# A Nanobody Against Muconolactone Delta-Isomerase

The binder covers one face of a helix, the loop before it and a neighbouring strand on muconolactone delta-isomerase from Bacteroidota. All structures and binding outcomes here are computed rather than measured.

Target sequence: MKIKHLQFSILFVILLFSNTIFSQSNSNKMEQSGTPKAENRIQAILTLDMENIPSNFQEIIKHEQEVVAKWKAEGILESLFLRQTKNGAVLIFKGVDEEKVKELMVTLPLYKLKKSVEYFSLIKQF

Starting nanobody: QVQLQESGGGLVQAGESLRLSCAASGGTSGIQAMGWFRQAPGKEREFVASITWNGGLSYAMDFVKGRFTISRDNSKNTLYLQMNSLKPEDTAVYYCAAARSFLGLLVLDSVEYWGQGTQVTVSS

Here is the predicted structure of the unmutated complex.
């Protein structure tokens, strides 16, 4: 079986949505003409409770991958890190404020397994 | 290419234990998770347990919780499944799996490498 990842290709999703993301990020600057590059980021630190994994866990993870792929294609999820010492992830968002990030995070399928989530506003240095 | 070689299957009585091993070899660059799936006769292959490549985090399905323990020997690139208190319903072919898994969470559809499988048969 050469194509075992047939159901989801990040490349296919990227082709469908890239134009929309670019247009929306440019319209937001009525009051701040001449602003420097947006170095602002929102970090979300997700901790998952993996003690009682639901029977549909494989479907939950598959759906999670779809949501994350969509955010990556839209240009709002810059980085995703696997946590090494606790179950969960660190997500770095770009081009959205903290209130929007909180709204996005509750839509993650794995959010139902949330033990905690912490948010930090950051300024990217490099 | 990553190659996965299982061992340790066999025939046991209910209540007994087995330890499965999976030796990983070849180019393991980019692998984020390893785990075990099983397939009983007439059933779909189902996820059993997973561990992150570095061995720091693991999880297992409820139907084996408390009975099966997944672990990894970092020095030998070897994955283990310790199966205690075996039941006839644990009878299946057990497959070692590896992937560049999302969040260290192994998903059937994203498994990149499979072992050949090892038979576990639990008689009552």
């Amino acid at each position: 079986m050469k194509i075992k990842h047939l159901q989801f290709s990040i490349l296919f999703v990227i082709l469908l949505f890239s134009n929309t993301i670019f247009s929306q990020s440019n319209s937001n600057k009525m009051e701040q003409s001449g602003t420097p590059k947006a170095e602002n980021r929102i970090q979300a630190i997700l901790t998952l409770d993996m003690e009682n994994i639901p029977s549909n866990f494989q479907e939950i993870i598959k759906h999670e991958q779809e949501v994350v792929a969509k955010w990556k294609a839209e240009g709002i999820l810059e980085s995703l890190f696997l946590r090494q010492t606790k179950n969960g992830a660190v997500l770095i968002f770009k081009g959205v404020d903290e209130e929007k990030v909180k709204e996005l995070m509750v839509t993650l399928p794995l959010y139902k397994l949330k033990k905690s989530v912490e948010y930090f506003s950051l300024i990217k240095q490099f | 290419q990553v190659q996965l070689q299982e061992s340790g299957g066999g025939l046991v009585q209910a209540g007994e234990s087995l330890r499965l091993s999976c030796a990983a070899s070849g180019g393991t660059s980019g692998i984020q998770a390893m785990g075990w799936f099983r397939q009983a006769p007439g059933k779909e292959r189902e996820f059993v347990a997973s561990i992150t490549w570095n061995g720091g985090l693991s999880y297992a399905m409820d139907f084996v919780k408390g009975r099966f323990t997944i672990s990894r020997d970092n020095s030998k690139n070897t994955l283990y499944l310790q199966m205690n208190s075996l039941k006839p319903e644990d009878t299946a072919v057990y497959y070692c799996a590896a992937a560049r898994s999302f969040l260290g969470l192994l998903v059937l559809d994203s498994v990149e490498y499979w072992g050949q499988g090892t038979q576990v048969t639990v008689s009552s």

Residues are numbered sequentially along each chain, not by an antibody scheme. The binder's CDR3 loop lies against the helix, from target Phe57 to Val68, while CDR2 and the framework meet the strand and nearby loops. Each mutant is built on and compared with the best design so far, the parent sequence. Changes always refer to the binder.

## The CDR3 backbone and CDR2

With Leu108Glu in CDR3, the complex is predicted to be about as tightly bound as before. Either residue hydrogen-bonds to target Gln58 through its backbone, which probably explains the tolerance. The change is not kept.

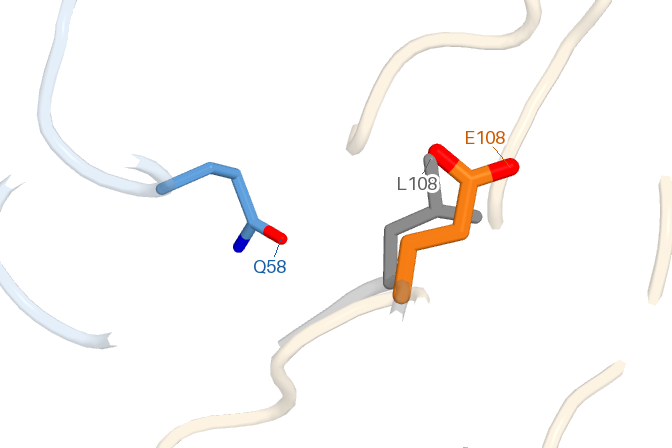
Leu108Glu beside target Gln58, with the old side chain gray, the new one orange and the target blue. Dashes in these pictures mark polar contacts in a single prediction; some don't hold up in repeat predictions, and the text doesn't count them.

The mutant combining Leu57Lys and Tyr59Pro in CDR2 with Leu105Asp and Ser110Thr in CDR3 has far lower predicted affinity and is discarded. It cannot be placed reliably on the target. In the parent sequence, Leu57 lies along target residues 84 to 87, Tyr59 meets target Met50, Leu105 covers target Phe57 and Ile61, and Ser110 grazes target Gln65. Proline may distort CDR2, and aspartate suits a hydrophobic patch poorly, but neither is tested alone.

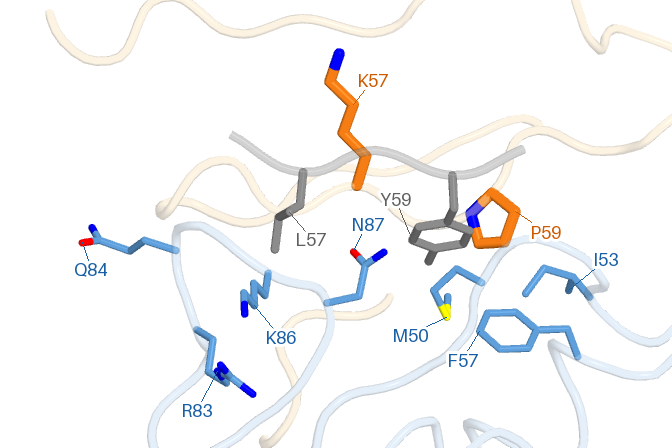
Tyr59Pro and Leu57Lys, with target Met50, Ile53, Phe57, Gln84 and Lys86.

The binder bearing Leu57Arg, Tyr59Leu, Leu105Val and Leu108Glu is predicted to outperform the parent sequence and replaces it. Arg57 reaches target Leu82 and adds hydrogen bonds, which a leucine side chain cannot make, to target Asn87 and the Gln84 backbone. Position 59 trades target Met50 for the hydrophobic pair Ile53 and Phe57. Val105 keeps target Phe57 but loses Ile61, and Glu108 keeps its backbone bond. The gain belongs to the set as a whole.

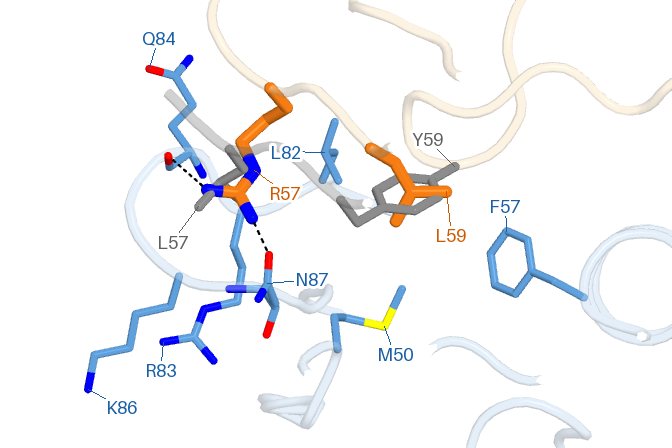
Leu57Arg and Tyr59Leu, with target Met50, Phe57, Leu82, Gln84 and Asn87.

Ser58Thr in CDR2 weakens predicted binding and is dropped. Neither residue makes lasting contact with the target, and binder Arg57 even gains a bond to the backbone of target Lys86, so the contacts do not explain the loss.

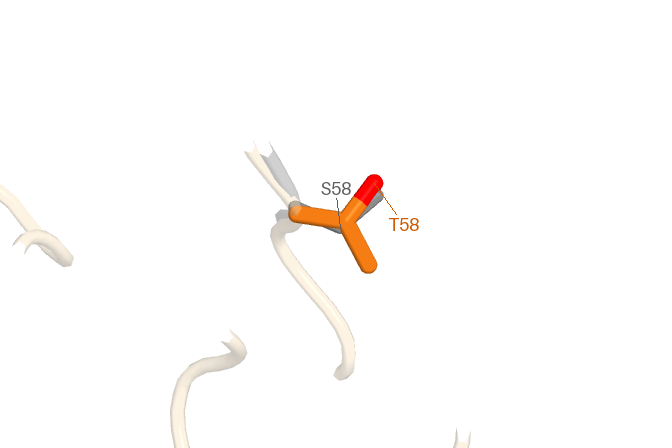
Ser58Thr, with no target residue close enough to draw.

## CDR3 along the helix

With Val105Leu and Glu108Leu, the modelled complex seems more loosely bound, so the parent sequence stays. Leu105 regains target Ile61 and position 108 still bonds to target Gln58, while binder Arg57 loses contact with target Gln84. Since the exchange at 108 was neutral earlier, the larger side chain at 105 is the likelier cause, despite its added contact.

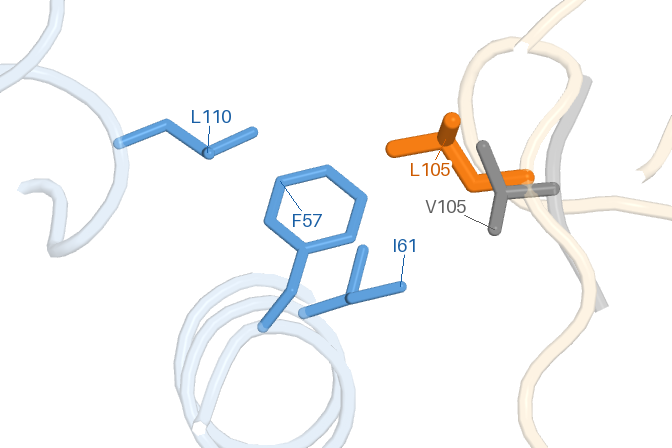
Val105Leu, with target Phe57, Ile61 and Leu110.

The Ala99Gly mutant has higher predicted affinity and becomes the parent sequence. This position, near the start of CDR3, makes no lasting target contact in either form. Elsewhere, Asp109 settles against target Lys62 and Arg57 bonds to the target Lys86 backbone, while the Arg57 packing against target Gln84 and a Ser110 bond to target Gln65 are lost. Glycine's flexibility may let the loop seat better.

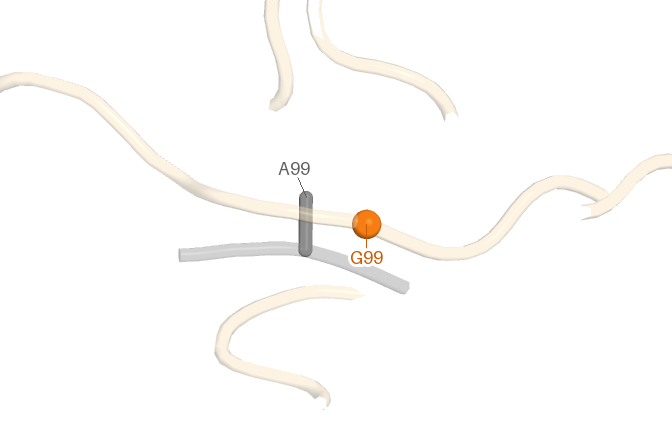
Ala99Gly, with no target residue near enough to show.

The binder bearing Val105Leu and Asp109Ser is predicted to fall far short of the parent sequence and is set aside. Asp109 forms a salt bridge with target Lys62, whereas the uncharged serine only brushes target Gln65. Leu105 again reaches target Ile61, and binder Phe102 loses that contact. Both the missing charge pair and crowding on the helix may contribute.

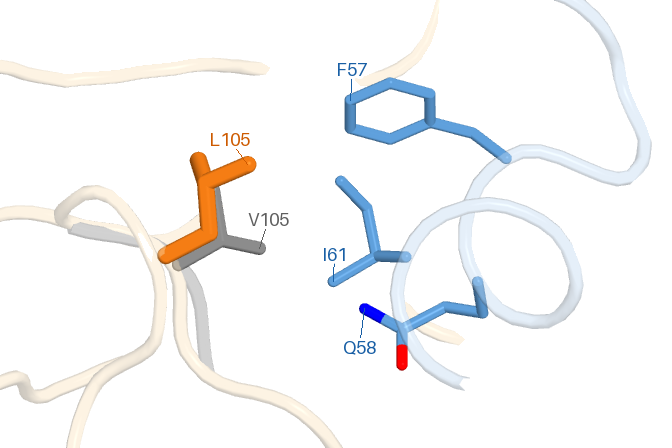
Val105Leu, with target Phe57, Gln58 and Ile61.

Together, Phe102Gln, Leu106Ser, Val107Tyr and Glu108Leu make predicted binding much worse, and none is kept. The binder shifts on the target. Phe102 had lain across target Ile61, Glu64, Gln65, Val68 and Leu80, but Gln102 bonds to target Asn87 instead. Tyr107 keeps target Ile61 and swaps Lys62 for Gln65. Positions 106 and 108 both lose their backbone bonds to target Gln58, suggesting that the loop has lost its register along the helix.

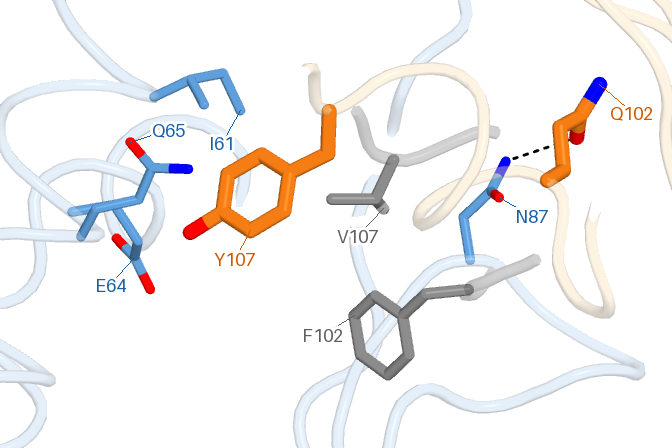
Phe102Gln and Val107Tyr, with the old binder laid onto the new pose beside target Ile61, Glu64, Gln65 and Asn87.

## Between helix and strand

With Arg57Asn, Phe102Met, Leu103Tyr and Ser110Ala, the modelled complex seems about as tightly bound, and the parent sequence stands. Leu103 touches target Leu80, while Tyr103 also reaches target Leu46, Leu48, Ala89 and Leu110 and hydrogen-bonds to target Glu64. Met102 keeps the helix contacts but loses target Leu80. Of the arginine's hydrogen bonds, Asn57 retains only that to the target Arg83 backbone. Ala110, like serine, skims target Gln65. Gains and losses may cancel.

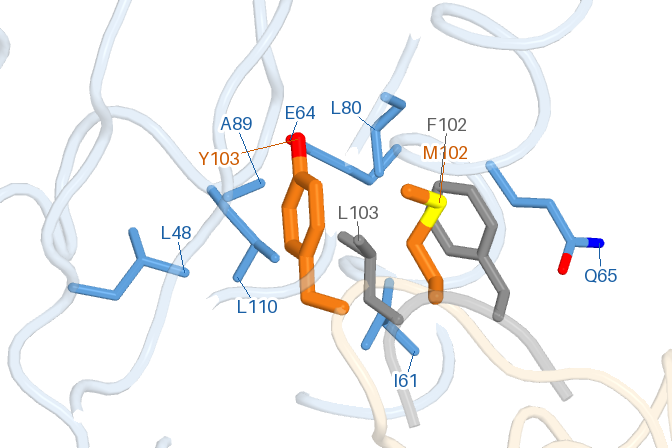
Leu103Tyr and Phe102Met, with target Leu48, Ile61, Glu64, Leu80 and Ala89.

The Leu106Gln mutant, altered in CDR3, has far lower predicted affinity and is dropped. No dependable bound arrangement emerges. Leu106 bonds to target Gln58 through its backbone, which glutamine could also do, so that contact does not explain the result. The leucine side chain may support the loop's shape.

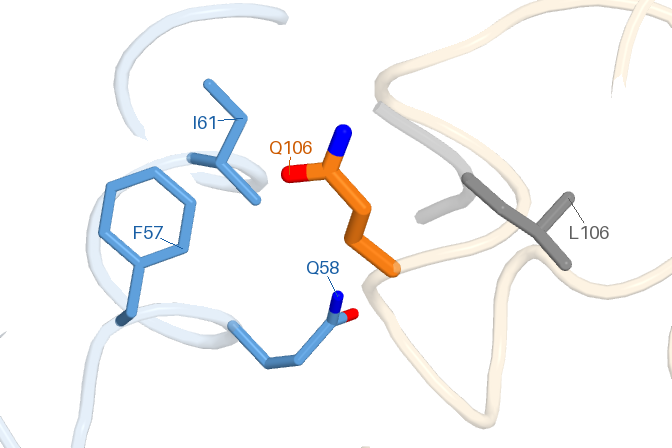
Leu106Gln laid onto the earlier design's pose, with target Phe57, Gln58 and Ile61.

The binder bearing Arg57Ala, Leu103Phe, Asp109Glu and Ser110Asn is predicted to underperform the parent sequence and is not carried forward. Phe103 extends from target Leu80 to Leu48, Ile61, Ala89 and Leu110, and Asn110 bonds to target Gln65. However, Ala57 loses the arginine's hydrogen bonds and scarcely reaches target Leu82. Glu109 touches target Lys62 without the salt bridge, bonding to target Gln65 instead. These losses plausibly outweigh the extra hydrophobic contact.

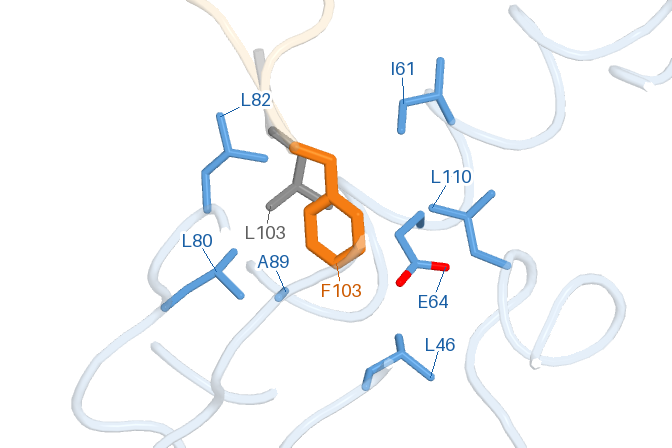
Leu103Phe, with target Leu46, Ile61, Leu80, Ala89 and Leu110.

## The strand edge and the helix face

Arg57Tyr and Ser110Asn together improve predicted binding, giving a new parent sequence. Tyr57 gives up the arginine's hydrogen bonds and rests against target Leu82 and Lys86. Asn110, longer than serine, turns a glancing contact with target Gln65 into a hydrogen bond. Either change could supply the gain.

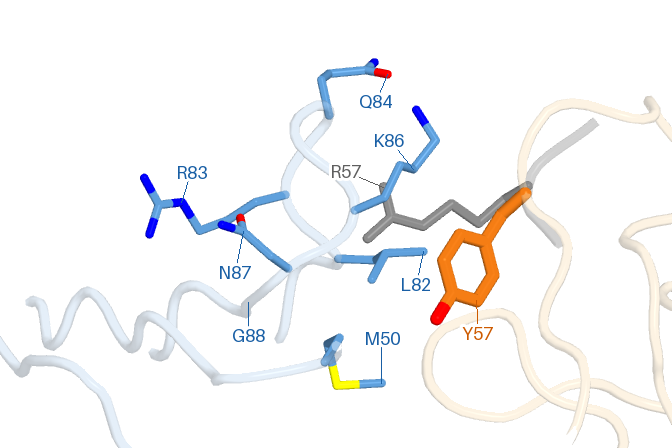
Arg57Tyr, with target Leu82, Arg83, Gln84, Lys86 and Asn87.

With Tyr57Phe and Phe102Tyr, the modelled complex seems more loosely bound, and both changes are dropped. Phe57 of the binder keeps target Leu82 but loses Lys86. Tyr102 keeps the phenylalanine's contacts and adds a hydrogen bond to target Glu64. Stripping water from the new hydroxyl may cost more than that bond returns, though the effect of position 57 cannot be separated.

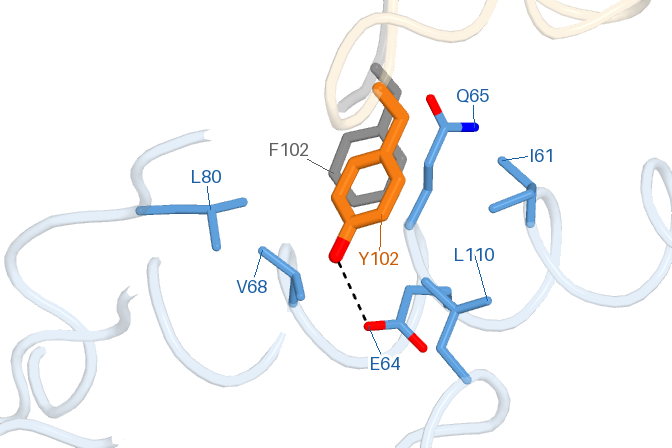
Phe102Tyr, with target Ile61, Glu64, Gln65, Val68 and Leu80.

The Tyr57Gln mutant roughly matches the parent sequence in predicted affinity and does not replace it. Glutamine still lies against target Leu82 but not Lys86. Neither the ring nor the lysine contact therefore appears essential.

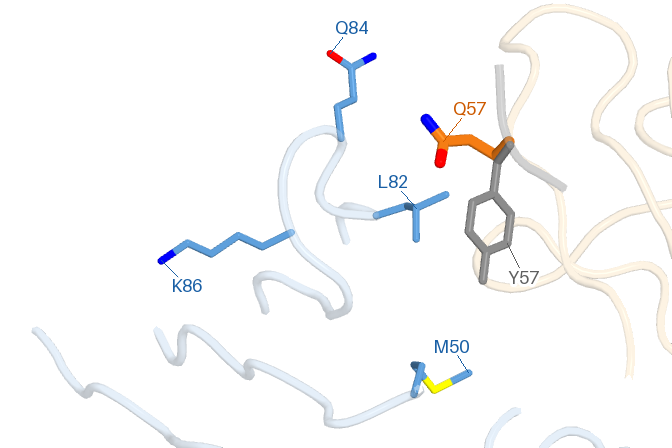
Tyr57Gln, with target Met50, Leu82, Gln84 and Lys86.

The binder bearing Leu59Thr and Phe102Ser is predicted to perform far below the parent sequence and is discarded. Thr59 keeps target Phe57 but loses Ile53. Ser102 retains only target Gln65 from the ring's broad footprint, and binder Asn110 loses its bond to that residue. Both changes shrink hydrophobic side chains, probably leaving greasy target surface poorly covered.

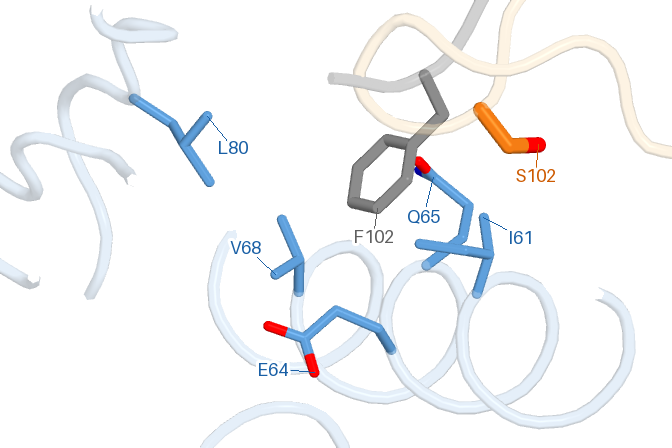
Phe102Ser, with target Ile61, Glu64, Gln65, Val68 and Leu80.

## The whole interface

The best design carries Leu57Tyr, Tyr59Leu, Ala99Gly, Leu105Val, Leu108Glu and Ser110Asn. Its interface is modelled with confidence, and it is predicted to bind far better than the starting nanobody.

Final sequence: QVQLQESGGGLVQAGESLRLSCAASGGTSGIQAMGWFRQAPGKEREFVASITWNGGYSLAMDFVKGRFTISRDNSKNTLYLQMNSLKPEDTAVYYCAAGRSFLGVLVEDNVEYWGQGTQVTVSS

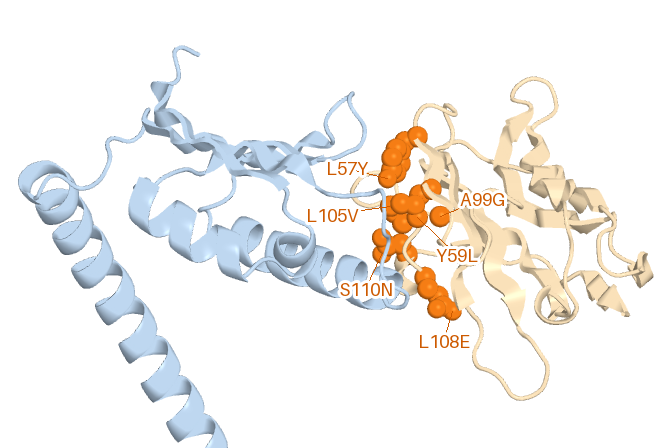
The final complex, with the target pale blue, the binder pale orange and side chains that differ from the start as orange spheres.

The predictions favor hydrophobic cover for the helix and its surroundings: Phe102 across target Ile61, Val68 and Leu80, Leu103 on the strand, Leu59 against target Ile53 and Phe57, and a compact Val105 beside target Phe57. Larger rings at 103 add contacts without a demonstrated benefit.

Polar contacts appear to align the loop. Asp109 pairs with target Lys62, Asn110 bonds to target Gln65, and the backbone at 106 and 108 holds target Gln58. Position 108 tolerates leucine or glutamate, and 57 accepts tyrosine or glutamine reaching target Leu82.

Away from direct contact, the predictions favor glycine at 99 and serine over threonine at 58. They argue against glutamine at 106 and, on evidence from combined changes, against small or polar replacements for Phe102, shrinking Leu59 and breaking the Asp109 salt bridge.